# Fitting a nanobody to a Nocardia farcinica recombinase-family protein

The nanobody covered a surface where a helix, strands and loops bring tryptophans and prolines together with a few polar side chains. That surface belongs to a resolvase/invertase-type recombinase catalytic domain-containing protein from Nocardia farcinica, and the sequence may represent just one domain. All structures here were modeled, so read every effect on binding as a prediction rather than a measurement.

Target sequence: MTTAIGYIRQEHAGRDTDQLRALIEACAQRRGLDLAEIYIAELKEFMPLLVLLERMHTVHAQVVIAPTAEHIWSHRRAITEQAEMVIARPEQAWPHRHRWPLPDAVRTW

Starting nanobody: QVQLVESGGGLVQAGGSLRLSCAASRRISSFKIMAWFRQAPGKEREFVAKIRIGDGSTTYGDSVKGRFTISRDKGKNTVYLQMDSLKPEDTAVYYCAATLENIEGNEAFLYDYWGQGTQVTVSS

The two are predicted to dock like this:
């Protein structure tokens, strides 16, 4: 059975952490995944991506599930180097080693 | 470098219509989705409409559904927003956006290319 880890960034969670956990759990169940844990990156966490990557390695996660895109999108390139990336709502997945296109000019808006 | 350029904004009375255009400055065959967003003063940028280049499917924000129509020119990478039955609440700067990914979400942070915006003002 393929192992997954959930990823929630508290800065995007608001007051609905339980609802976000439920989205991840339902997504893992629909996909037949073994959800080893849900990592909630607290506001004080200095390097949440590095913590996530370490936990993925520890539990041998092949899949990372975020509840919605804002939790994971900024980290998508690093995550897909190591695992499949799944967003639970609206459901969409990118494979391990997905080839992300590089824009001619990248701008922060 | 690719730039998106909006045109067609202006002042119109409530109940009126406007048509916005967005063109890329270069070949944009790799765009997967083009979209319109808008931002009123003091508000966050709001999704208005998107069109998938591959199959032409469209999606609309709830506040504009039935009144606005997004379309594209098959021969060019030009996207239009037909805005009918305009209301004062539609007053905003309208931005054209594009992404190279077939994303399912409508959030602004998913888009990599942006125009400078065109002002639409709807008076009572």
């Amino acid at each position: 059975m393929t192992t997954a880890i959930g990823y929630i960034r508290q800065e995007h969670a608001g007051r609905d952490t339980d609802q976000l956990r439920a989205l991840i759990e339902a997504c893992a169940q629909r996909r037949g995944l073994d959800l080893a844990e849900i990592y909630i990156a607290e506001l004080k966490e200095f390097m949440p991506l590095l913590v996530l990557l370490e936990r993925m390695h520890t539990v041998h996660a092949q899949v990372v599930i975020a509840p919605t895109a804002e939790h994971i999108w900024s980290h998508r390139r690093a995550i897909t180097e190591q695992a499949e990336m799944v967003i639970a709502r609206p459901e969409q997945a990118w494979p391990h080693r997905h080839r992300w296109p590089l824009p001619d000019a990248v701008r922060t808006w | 470098q690719v730039q998106l350029v909006e045109s067609g904004g202006g002042l119109v009375q409530a109940g009126g219509s406007l048509r916005l255009s967005c063109a890329a400055s270069r070949r944009i065959s790799s765009f997967k989705i083009m979209a319109w967003f808008r931002q009123a003063p003091g508000k966050e940028r709001e999704f208005v409409a998107k069109i998938r280049i591959g199959d032409g499917s469209t999606t609309y924000g709830d506040s504009v559904k039935g009144r606005f129509t997004i379309s594209r020119d098959k021969g060019k990478n030009t996207v239009y927003l037909q805005m009918d039955s305009l209301k004062p609440e539609d007053t905003a700067v309208y931005y054209c956006a594009a992404t190279l990914e077939n994303i399912e979400g409508n959030e602004a942070f998913l888009y990599d290319y942006w125009g400078q915006g065109t002002q639409v003002t709807v008076s009572s």

Numbering runs sequentially along each chain, not by an antibody scheme. At the start, the binder worked through its third complementarity-determining loop, CDR3. Its Ile103, Phe109 and Leu110 gathered around target Trp73, while its Asn102 and Glu104 made backbone hydrogen bonds to target Gln92. Binder Glu101 hydrogen-bonded to target Trp94 and His98, and binder Leu100 rested on target Pro101.

Each variant was made from, and compared with, the best design up to that point, called the parent sequence.

## 1. Asp112→Tyr

Asp112→Tyr was predicted to be very harmful. The aspartate in CDR3 had only grazed target Arg76, and with tyrosine the binder could not be placed reliably. Losing a negative charge near that arginine, or adding a bulky ring, may have mattered, but so faint a contact does not explain the size of the effect.

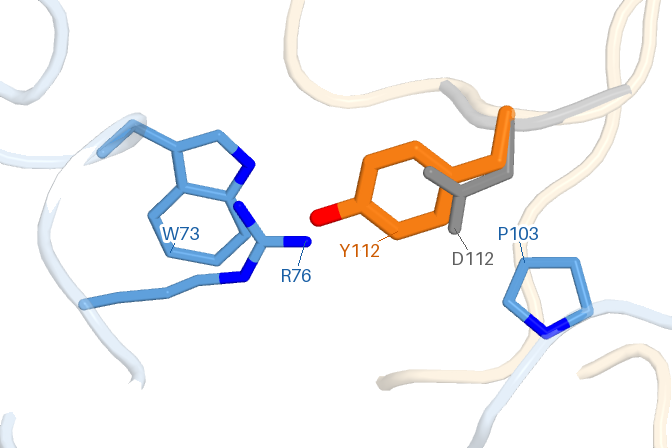
Asp112→Tyr laid onto the parent pose near target Trp73, Arg76 and Pro103, with the old side chain gray, the new one orange and target residues blue. Only one of the repeated predictions is pictured each time, with dashes for its possible hydrogen bonds; some don't hold up in repeat predictions, and the text doesn't count them.

## 2. Phe109→Glu

The calculation strongly disfavored Phe109→Glu. This CDR3 ring had lain against target Ala69, Glu70 and Trp73, and the variant had no dependable binding pose. Glutamate probably gave up nonpolar packing while bringing a repelling charge toward target Glu70.

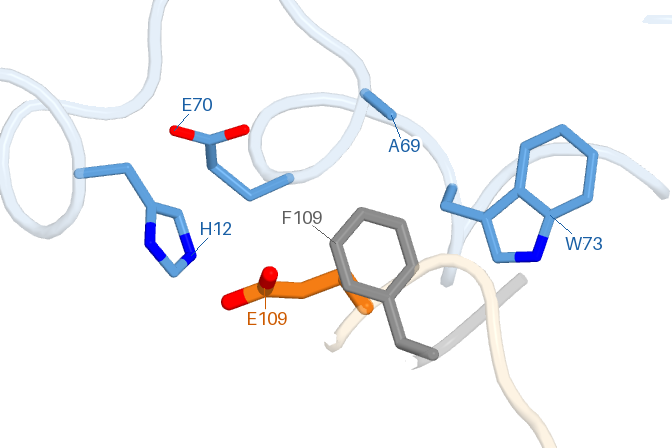
Phe109→Glu with target His12, Ala69, Glu70 and Trp73.

## 3. Phe109→Leu

Phe109→Leu was predicted to be helpful and became part of the parent sequence. Leucine kept the contacts with target Ala69, Glu70 and Trp73, but the pose shifted and brought in the CDR1 region. Binder Arg26 now met target Val106, while binder Ile28 packed against target Asp104 and binder Ser30 hydrogen-bonded to it. A smaller side chain that was still hydrophobic may have let the nanobody settle at a better angle.

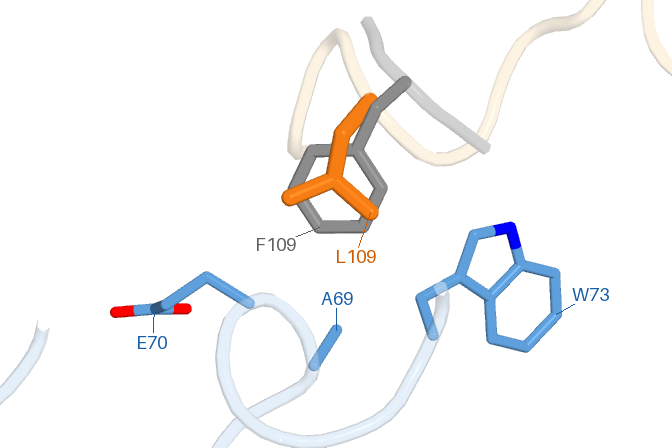
Phe109→Leu beside target Ala69, Glu70 and Trp73.

## 4. Ile103→Leu/Leu110→Gly

The pair Ile103→Leu/Leu110→Gly was heavily disfavored by the calculation. Both CDR3 residues had touched target Trp73, with binder Leu110 also reaching target Ala69, and no convincing complex emerged afterward. Glycine removes a side chain and loosens the backbone, while leucine branches at a different carbon from isoleucine. Either could have disturbed the packing around the tryptophan.

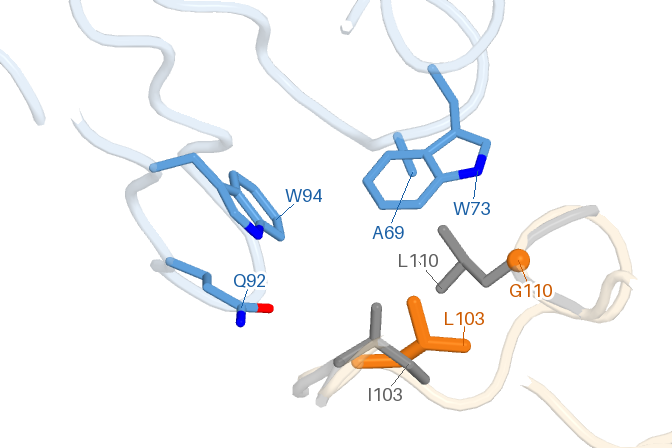
Ile103→Leu/Leu110→Gly laid onto the parent pose, with target Ala69, Trp73, Gln92 and Trp94.

## 5. Ile28→Arg/Glu101→Leu

Ile28→Arg/Glu101→Leu was predicted to be harmful. In CDR1, isoleucine had leaned on target Asp104, whereas arginine found no lasting partner. In CDR3, leucine could not reproduce glutamate's hydrogen bonds to target Trp94 and His98, and it lay against target Ala69, Trp73 and Trp94 in a different pose. The new nonpolar contacts apparently did not compensate, though the mutations' separate effects are unknown.

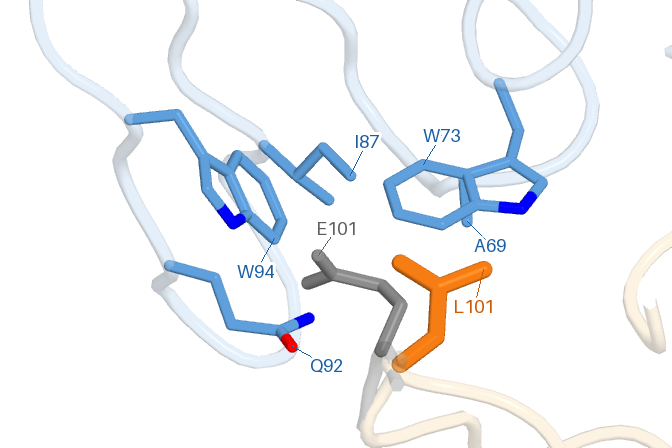
Glu101→Leu with the old binder laid onto the new pose, near target Ala69, Trp73 and Trp94.

## 6. Ile28→Val/Glu104→Ser

The calculation rated Ile28→Val/Glu104→Ser as harmless but no better, so the parent sequence stayed. Serine in CDR3 preserved the packing with target Pro90 and Gln92 and the backbone bond to the latter, and added a further hydrogen bond to that glutamine. Meanwhile, valine lost isoleucine's contact with target Asp104, and binder Arg26 left target Val106. Gains and losses may have canceled, or each may have mattered little.

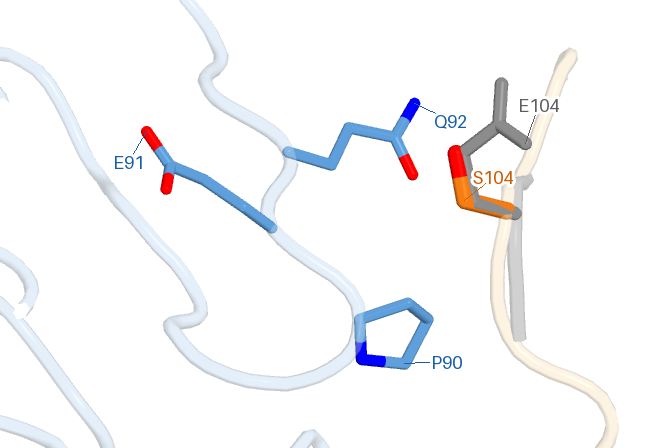
Glu104→Ser alongside target Pro90, Glu91 and Gln92.

## 7. Gly105→Phe

For Gly105→Phe, the predicted effect was severely harmful. This CDR3 glycine had just brushed target Pro90, and phenylalanine left the binder's placement uncertain. A plausible reading is that the interface, as it was then packed, had no room for a large ring.

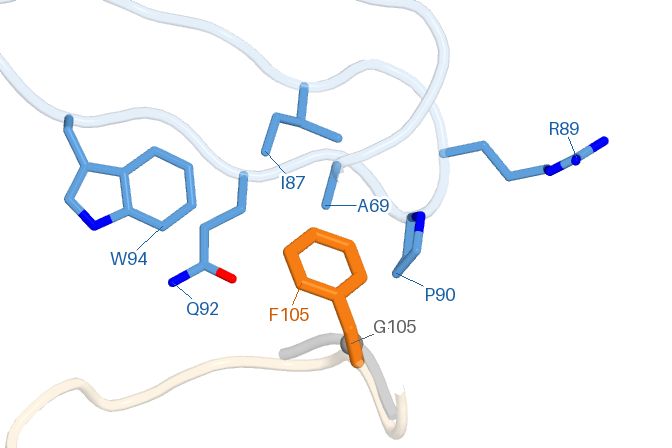
Gly105→Phe among target Ala69, Ile87, Pro90 and Trp94.

## 8. Leu110→Ala

Leu110→Ala was strongly disfavored by the calculation. The leucine had spanned target Ala69 and Trp73, and trimming it to a methyl group left no trustworthy pose. The mutation probably uncovered a hydrophobic patch that nothing else in this CDR3 could fill.

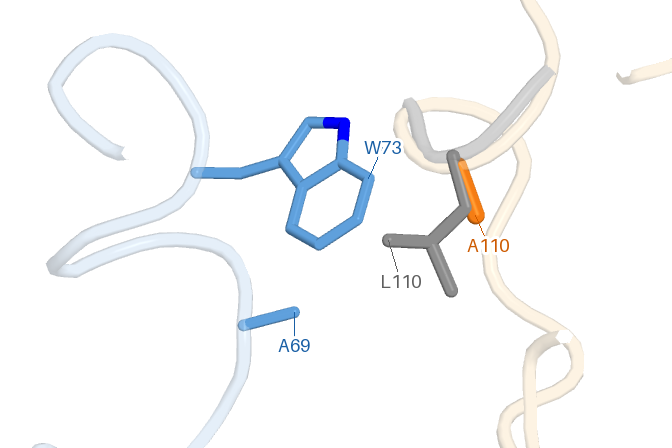
Leu110→Ala laid onto the parent pose beside target Ala69 and Trp73.

## 9. Glu104→Tyr

The calculation favored Glu104→Tyr, which joined Leu109 in the parent sequence. Like glutamate, tyrosine lay against target Pro90 and Gln92 and made the backbone bond to that glutamine. Elsewhere, binder Tyr113 gained a hydrogen bond to the backbone of target Pro103, while binder Ile28 and Ser30 let go of target Asp104. Removing a negative charge near target Glu91 may have helped, although the local contacts alone do not settle the reason.

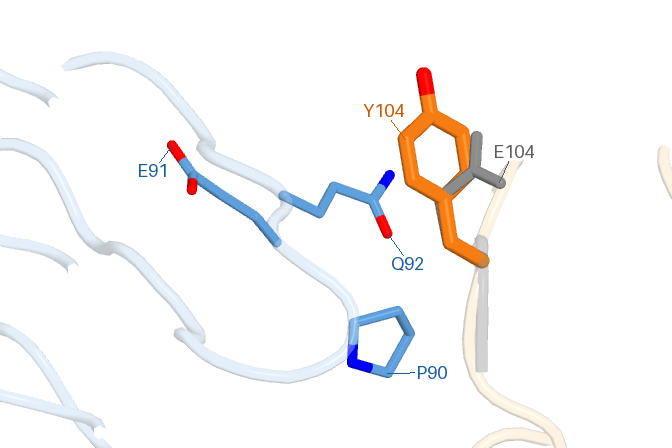
Glu104→Tyr with target Pro90, Glu91 and Gln92.

## 10. Leu110→Ala

Made in the parent sequence carrying Tyr104, Leu110→Ala was again predicted to be very harmful. Leucine had still been covering target Ala69 and Trp73, and the alanine variant could not be positioned with confidence. The tyrosine, on another part of the surface, apparently offered no substitute for that packing.

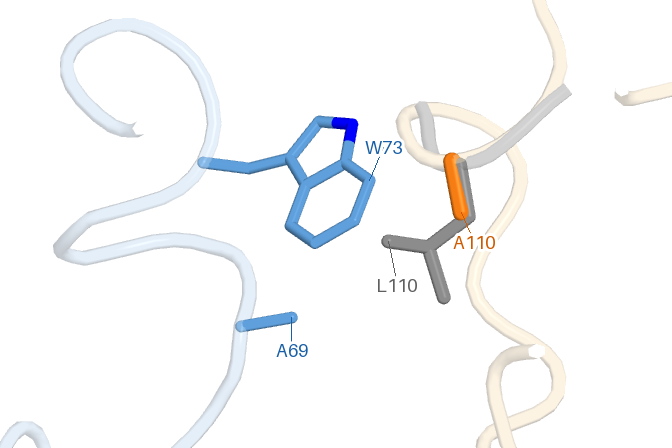
Leu110→Ala next to target Ala69 and Trp73.

## 11. Gly105→Phe

Gly105→Phe, also repeated alongside binder Tyr104, remained heavily disfavored by the calculation. Glycine's glancing contact with target Pro90 once more gave way to an unresolved complex. If crowding was the obstacle, changing the preceding residue had not relieved it.

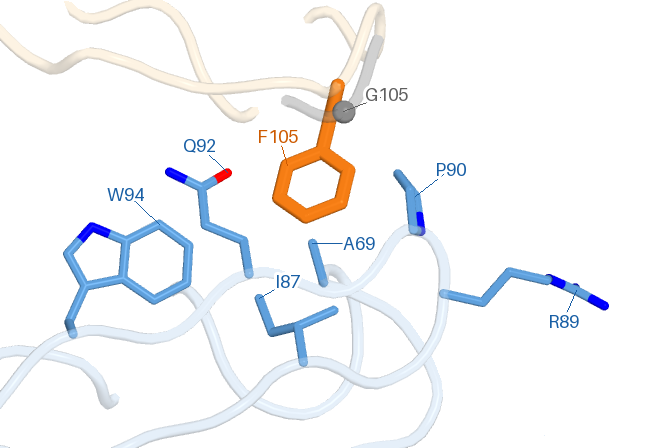
Gly105→Phe near target Ala69, Ile87, Pro90 and Trp94.

## 12. Tyr104→Thr

Tyr104→Thr was predicted to be harmless, with no clear benefit, and tyrosine was retained. Threonine kept the backbone bond to target Gln92 and the packing against target Pro90 and Gln92, and made an extra hydrogen bond to the glutamine. An aromatic ring therefore seemed unnecessary here, since a small, uncharged polar residue did about as well.

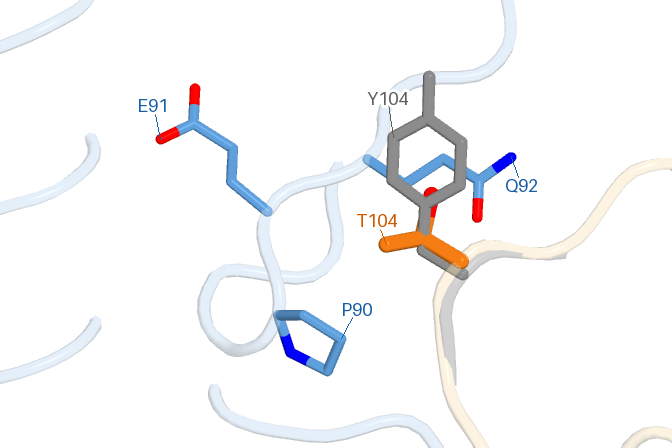
Tyr104→Thr beside target Pro90, Glu91 and Gln92.

## 13. Ile103→Gln

Ile103→Gln was disfavored by a wide margin in the calculation. Isoleucine had pressed against target Trp73, whereas glutamine only skimmed target Gln92 and Trp94. Binder Glu101 picked up a contact with target Pro101, but that was evidently not enough. The tryptophan's broad ring probably needs a nonpolar partner here, a role an amide fills poorly.

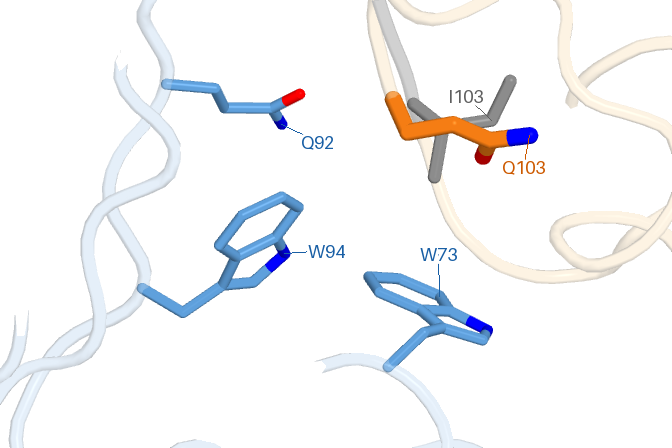
Ile103→Gln with target Trp73, Gln92 and Trp94.

## 14. Glu101→Arg

The charge reversal Glu101→Arg was predicted to be highly harmful. Glutamate had hydrogen-bonded to target Trp94 and His98 and rested against target Trp100, while arginine yielded no reliable pose. Arginine is longer and donates hydrogen bonds where glutamate accepts them, so both shape and chemistry were likely mismatched.

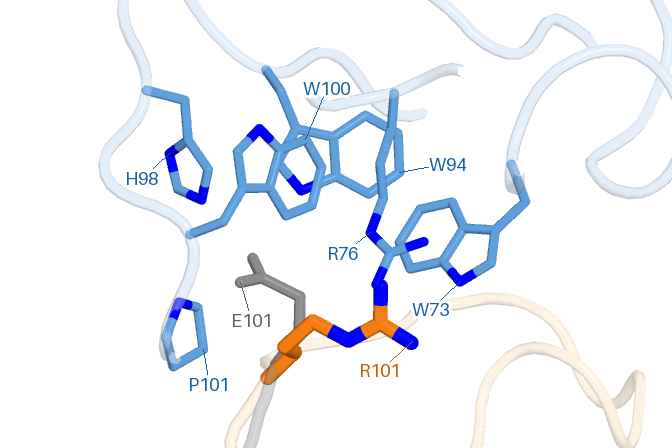
Glu101→Arg laid onto the parent pose among target Arg76, Trp94, His98 and Trp100.

## 15. Gly105→Phe/Leu110→Ala

Gly105→Phe/Leu110→Ala was favored by the calculation, and both mutations entered the parent sequence. Where glycine had hardly reached target Pro90, phenylalanine now nestled against target Ala69, Trp73, Ile87 and Pro90. Alanine kept leucine's contact with target Trp73 but gave up target Ala69. Binder Glu101 also lost its hydrogen bond to target His98.

Each mutation alone had been strongly disfavored in this same parent sequence. The handover of target Ala69 suggests why they worked together: phenylalanine and leucine probably competed for space. Alanine alone would leave a hole and phenylalanine alone would overcrowd the site, but together they could repack it with a wider reach.

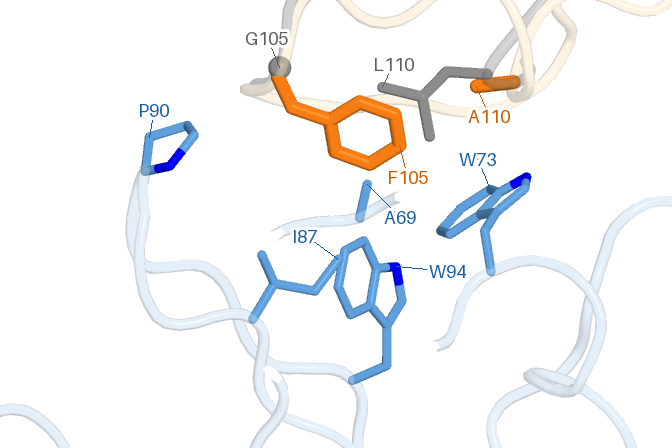
Gly105→Phe/Leu110→Ala with target Ala69, Trp73, Ile87, Pro90 and Trp94.

## 16. Glu101→Ile/Phe105→Val

The prediction for Glu101→Ile/Phe105→Val was that it would be very harmful. Glutamate had been lying against target Trp73, Trp100 and Pro101, and phenylalanine against target Ala69, Trp73, Ile87 and Pro90. No credible pose survived their replacement. Valine may have been too short to fill the space beside binder Ala110, but the isoleucine could equally have been responsible.

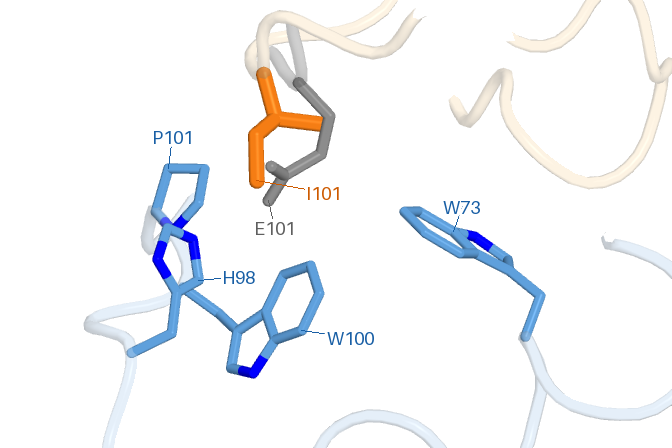
Glu101→Ile laid onto the parent pose near target Trp73, His98, Trp100 and Pro101.

## 17. Leu109→Phe

The reversion Leu109→Phe was predicted to be neutral and was not carried forward. Phenylalanine met target Ala69, Glu70 and Trp73 just as leucine had. Binder Ser29 gained contact with target Trp109, and binder Glu101 recovered its hydrogen bond to target His98, without a net benefit. Leucine's earlier advantage thus seemed to depend on the surrounding sequence.

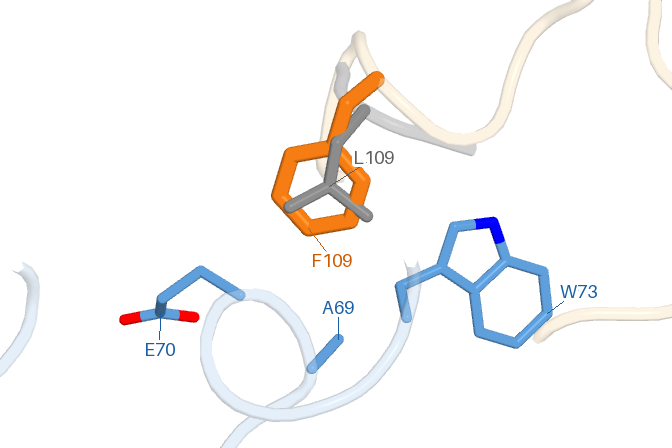
Leu109→Phe alongside target Ala69, Glu70 and Trp73.

## 18. Ser30→Arg

Ser30→Arg came out as harmless in the calculation, but brought no gain, so serine stayed. This CDR1 serine had made only marginal contact with target Val106, and arginine formed no persistent interaction. At the rim of the interface, the longer side chain could presumably point into solvent.

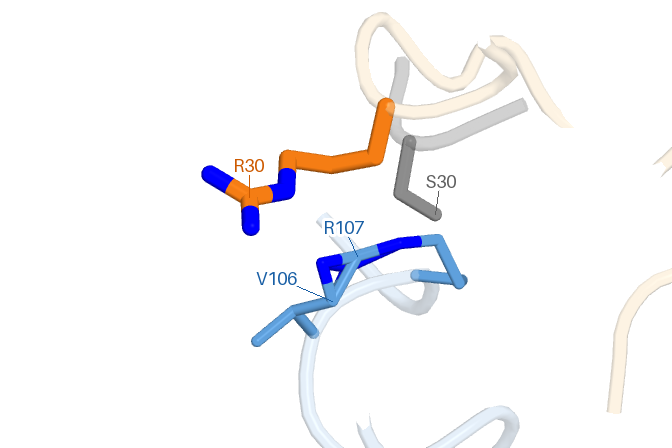
Ser30→Arg near target Val106 and Arg107.

## 19. Leu100→Ile/Asn102→Thr

The calculation sharply disfavored Leu100→Ile/Asn102→Thr. In CDR3, leucine had sat against target Pro101 and Val106, and asparagine had made a backbone hydrogen bond to target Gln92. The variant had no well-defined placement. Both replacements branch right beside the backbone and might have distorted the loop, though neither can be blamed individually.

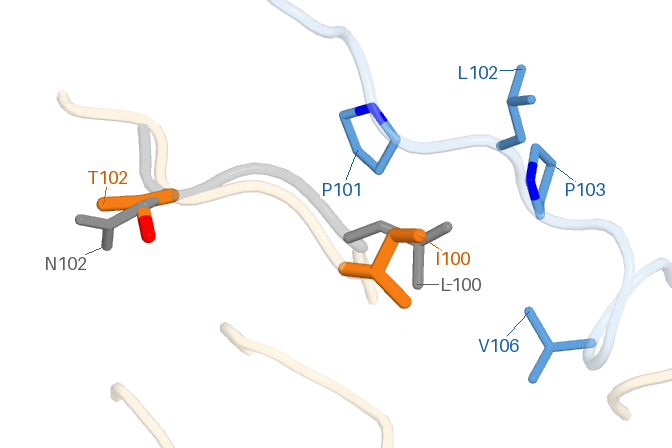
Leu100→Ile/Asn102→Thr laid onto the parent pose, with target Pro101, Leu102, Pro103 and Val106.

## What this target wants from a binder

The best design was variant 15, carrying Glu104→Tyr/Gly105→Phe/Phe109→Leu/Leu110→Ala. It was predicted to be far better than the starting nanobody, and its interface was modeled with confidence.

Final nanobody: QVQLVESGGGLVQAGGSLRLSCAASRRISSFKIMAWFRQAPGKEREFVAKIRIGDGSTTYGDSVKGRFTISRDKGKNTVYLQMDSLKPEDTAVYYCAATLENIYFNEALAYDYWGQGTQVTVSS

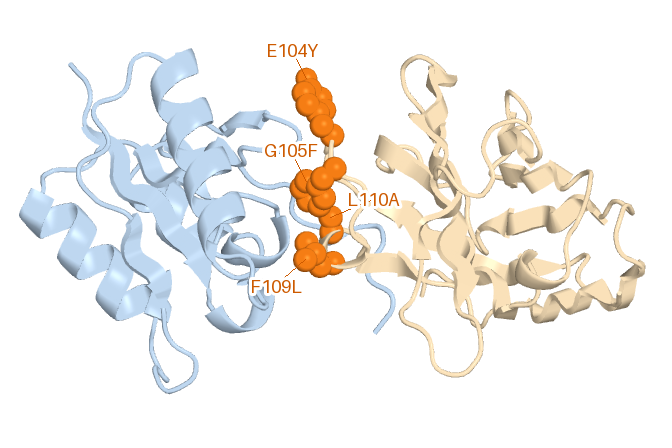
The whole final complex, with the target pale blue, the binder pale orange and side chains that differ from the start as orange spheres.

Above all, the predictions favored a closely fitted hydrophobic cluster around target Trp73. On the binder, that meant isoleucine at 103, leucine or phenylalanine at 109, and complementary sizes at 105 and 110. Phe105 with Ala110 did best, extending the packing to target Ile87 and Pro90.

Around that cluster, the favored designs kept backbone hydrogen bonds from binder positions 102 and 104 to target Gln92, with uncharged tyrosine or threonine at 104. They also retained binder Leu100 and Glu101 against the target loop bearing Trp100 and Pro101. CDR1 contacts came and went, and seemed less important.

The predictions argued against glutamine at binder position 103, glutamate at 109, arginine at 101 and tyrosine in place of Asp112. They also disfavored putting two large or two small side chains at binder positions 105 and 110, which are best designed as a pair.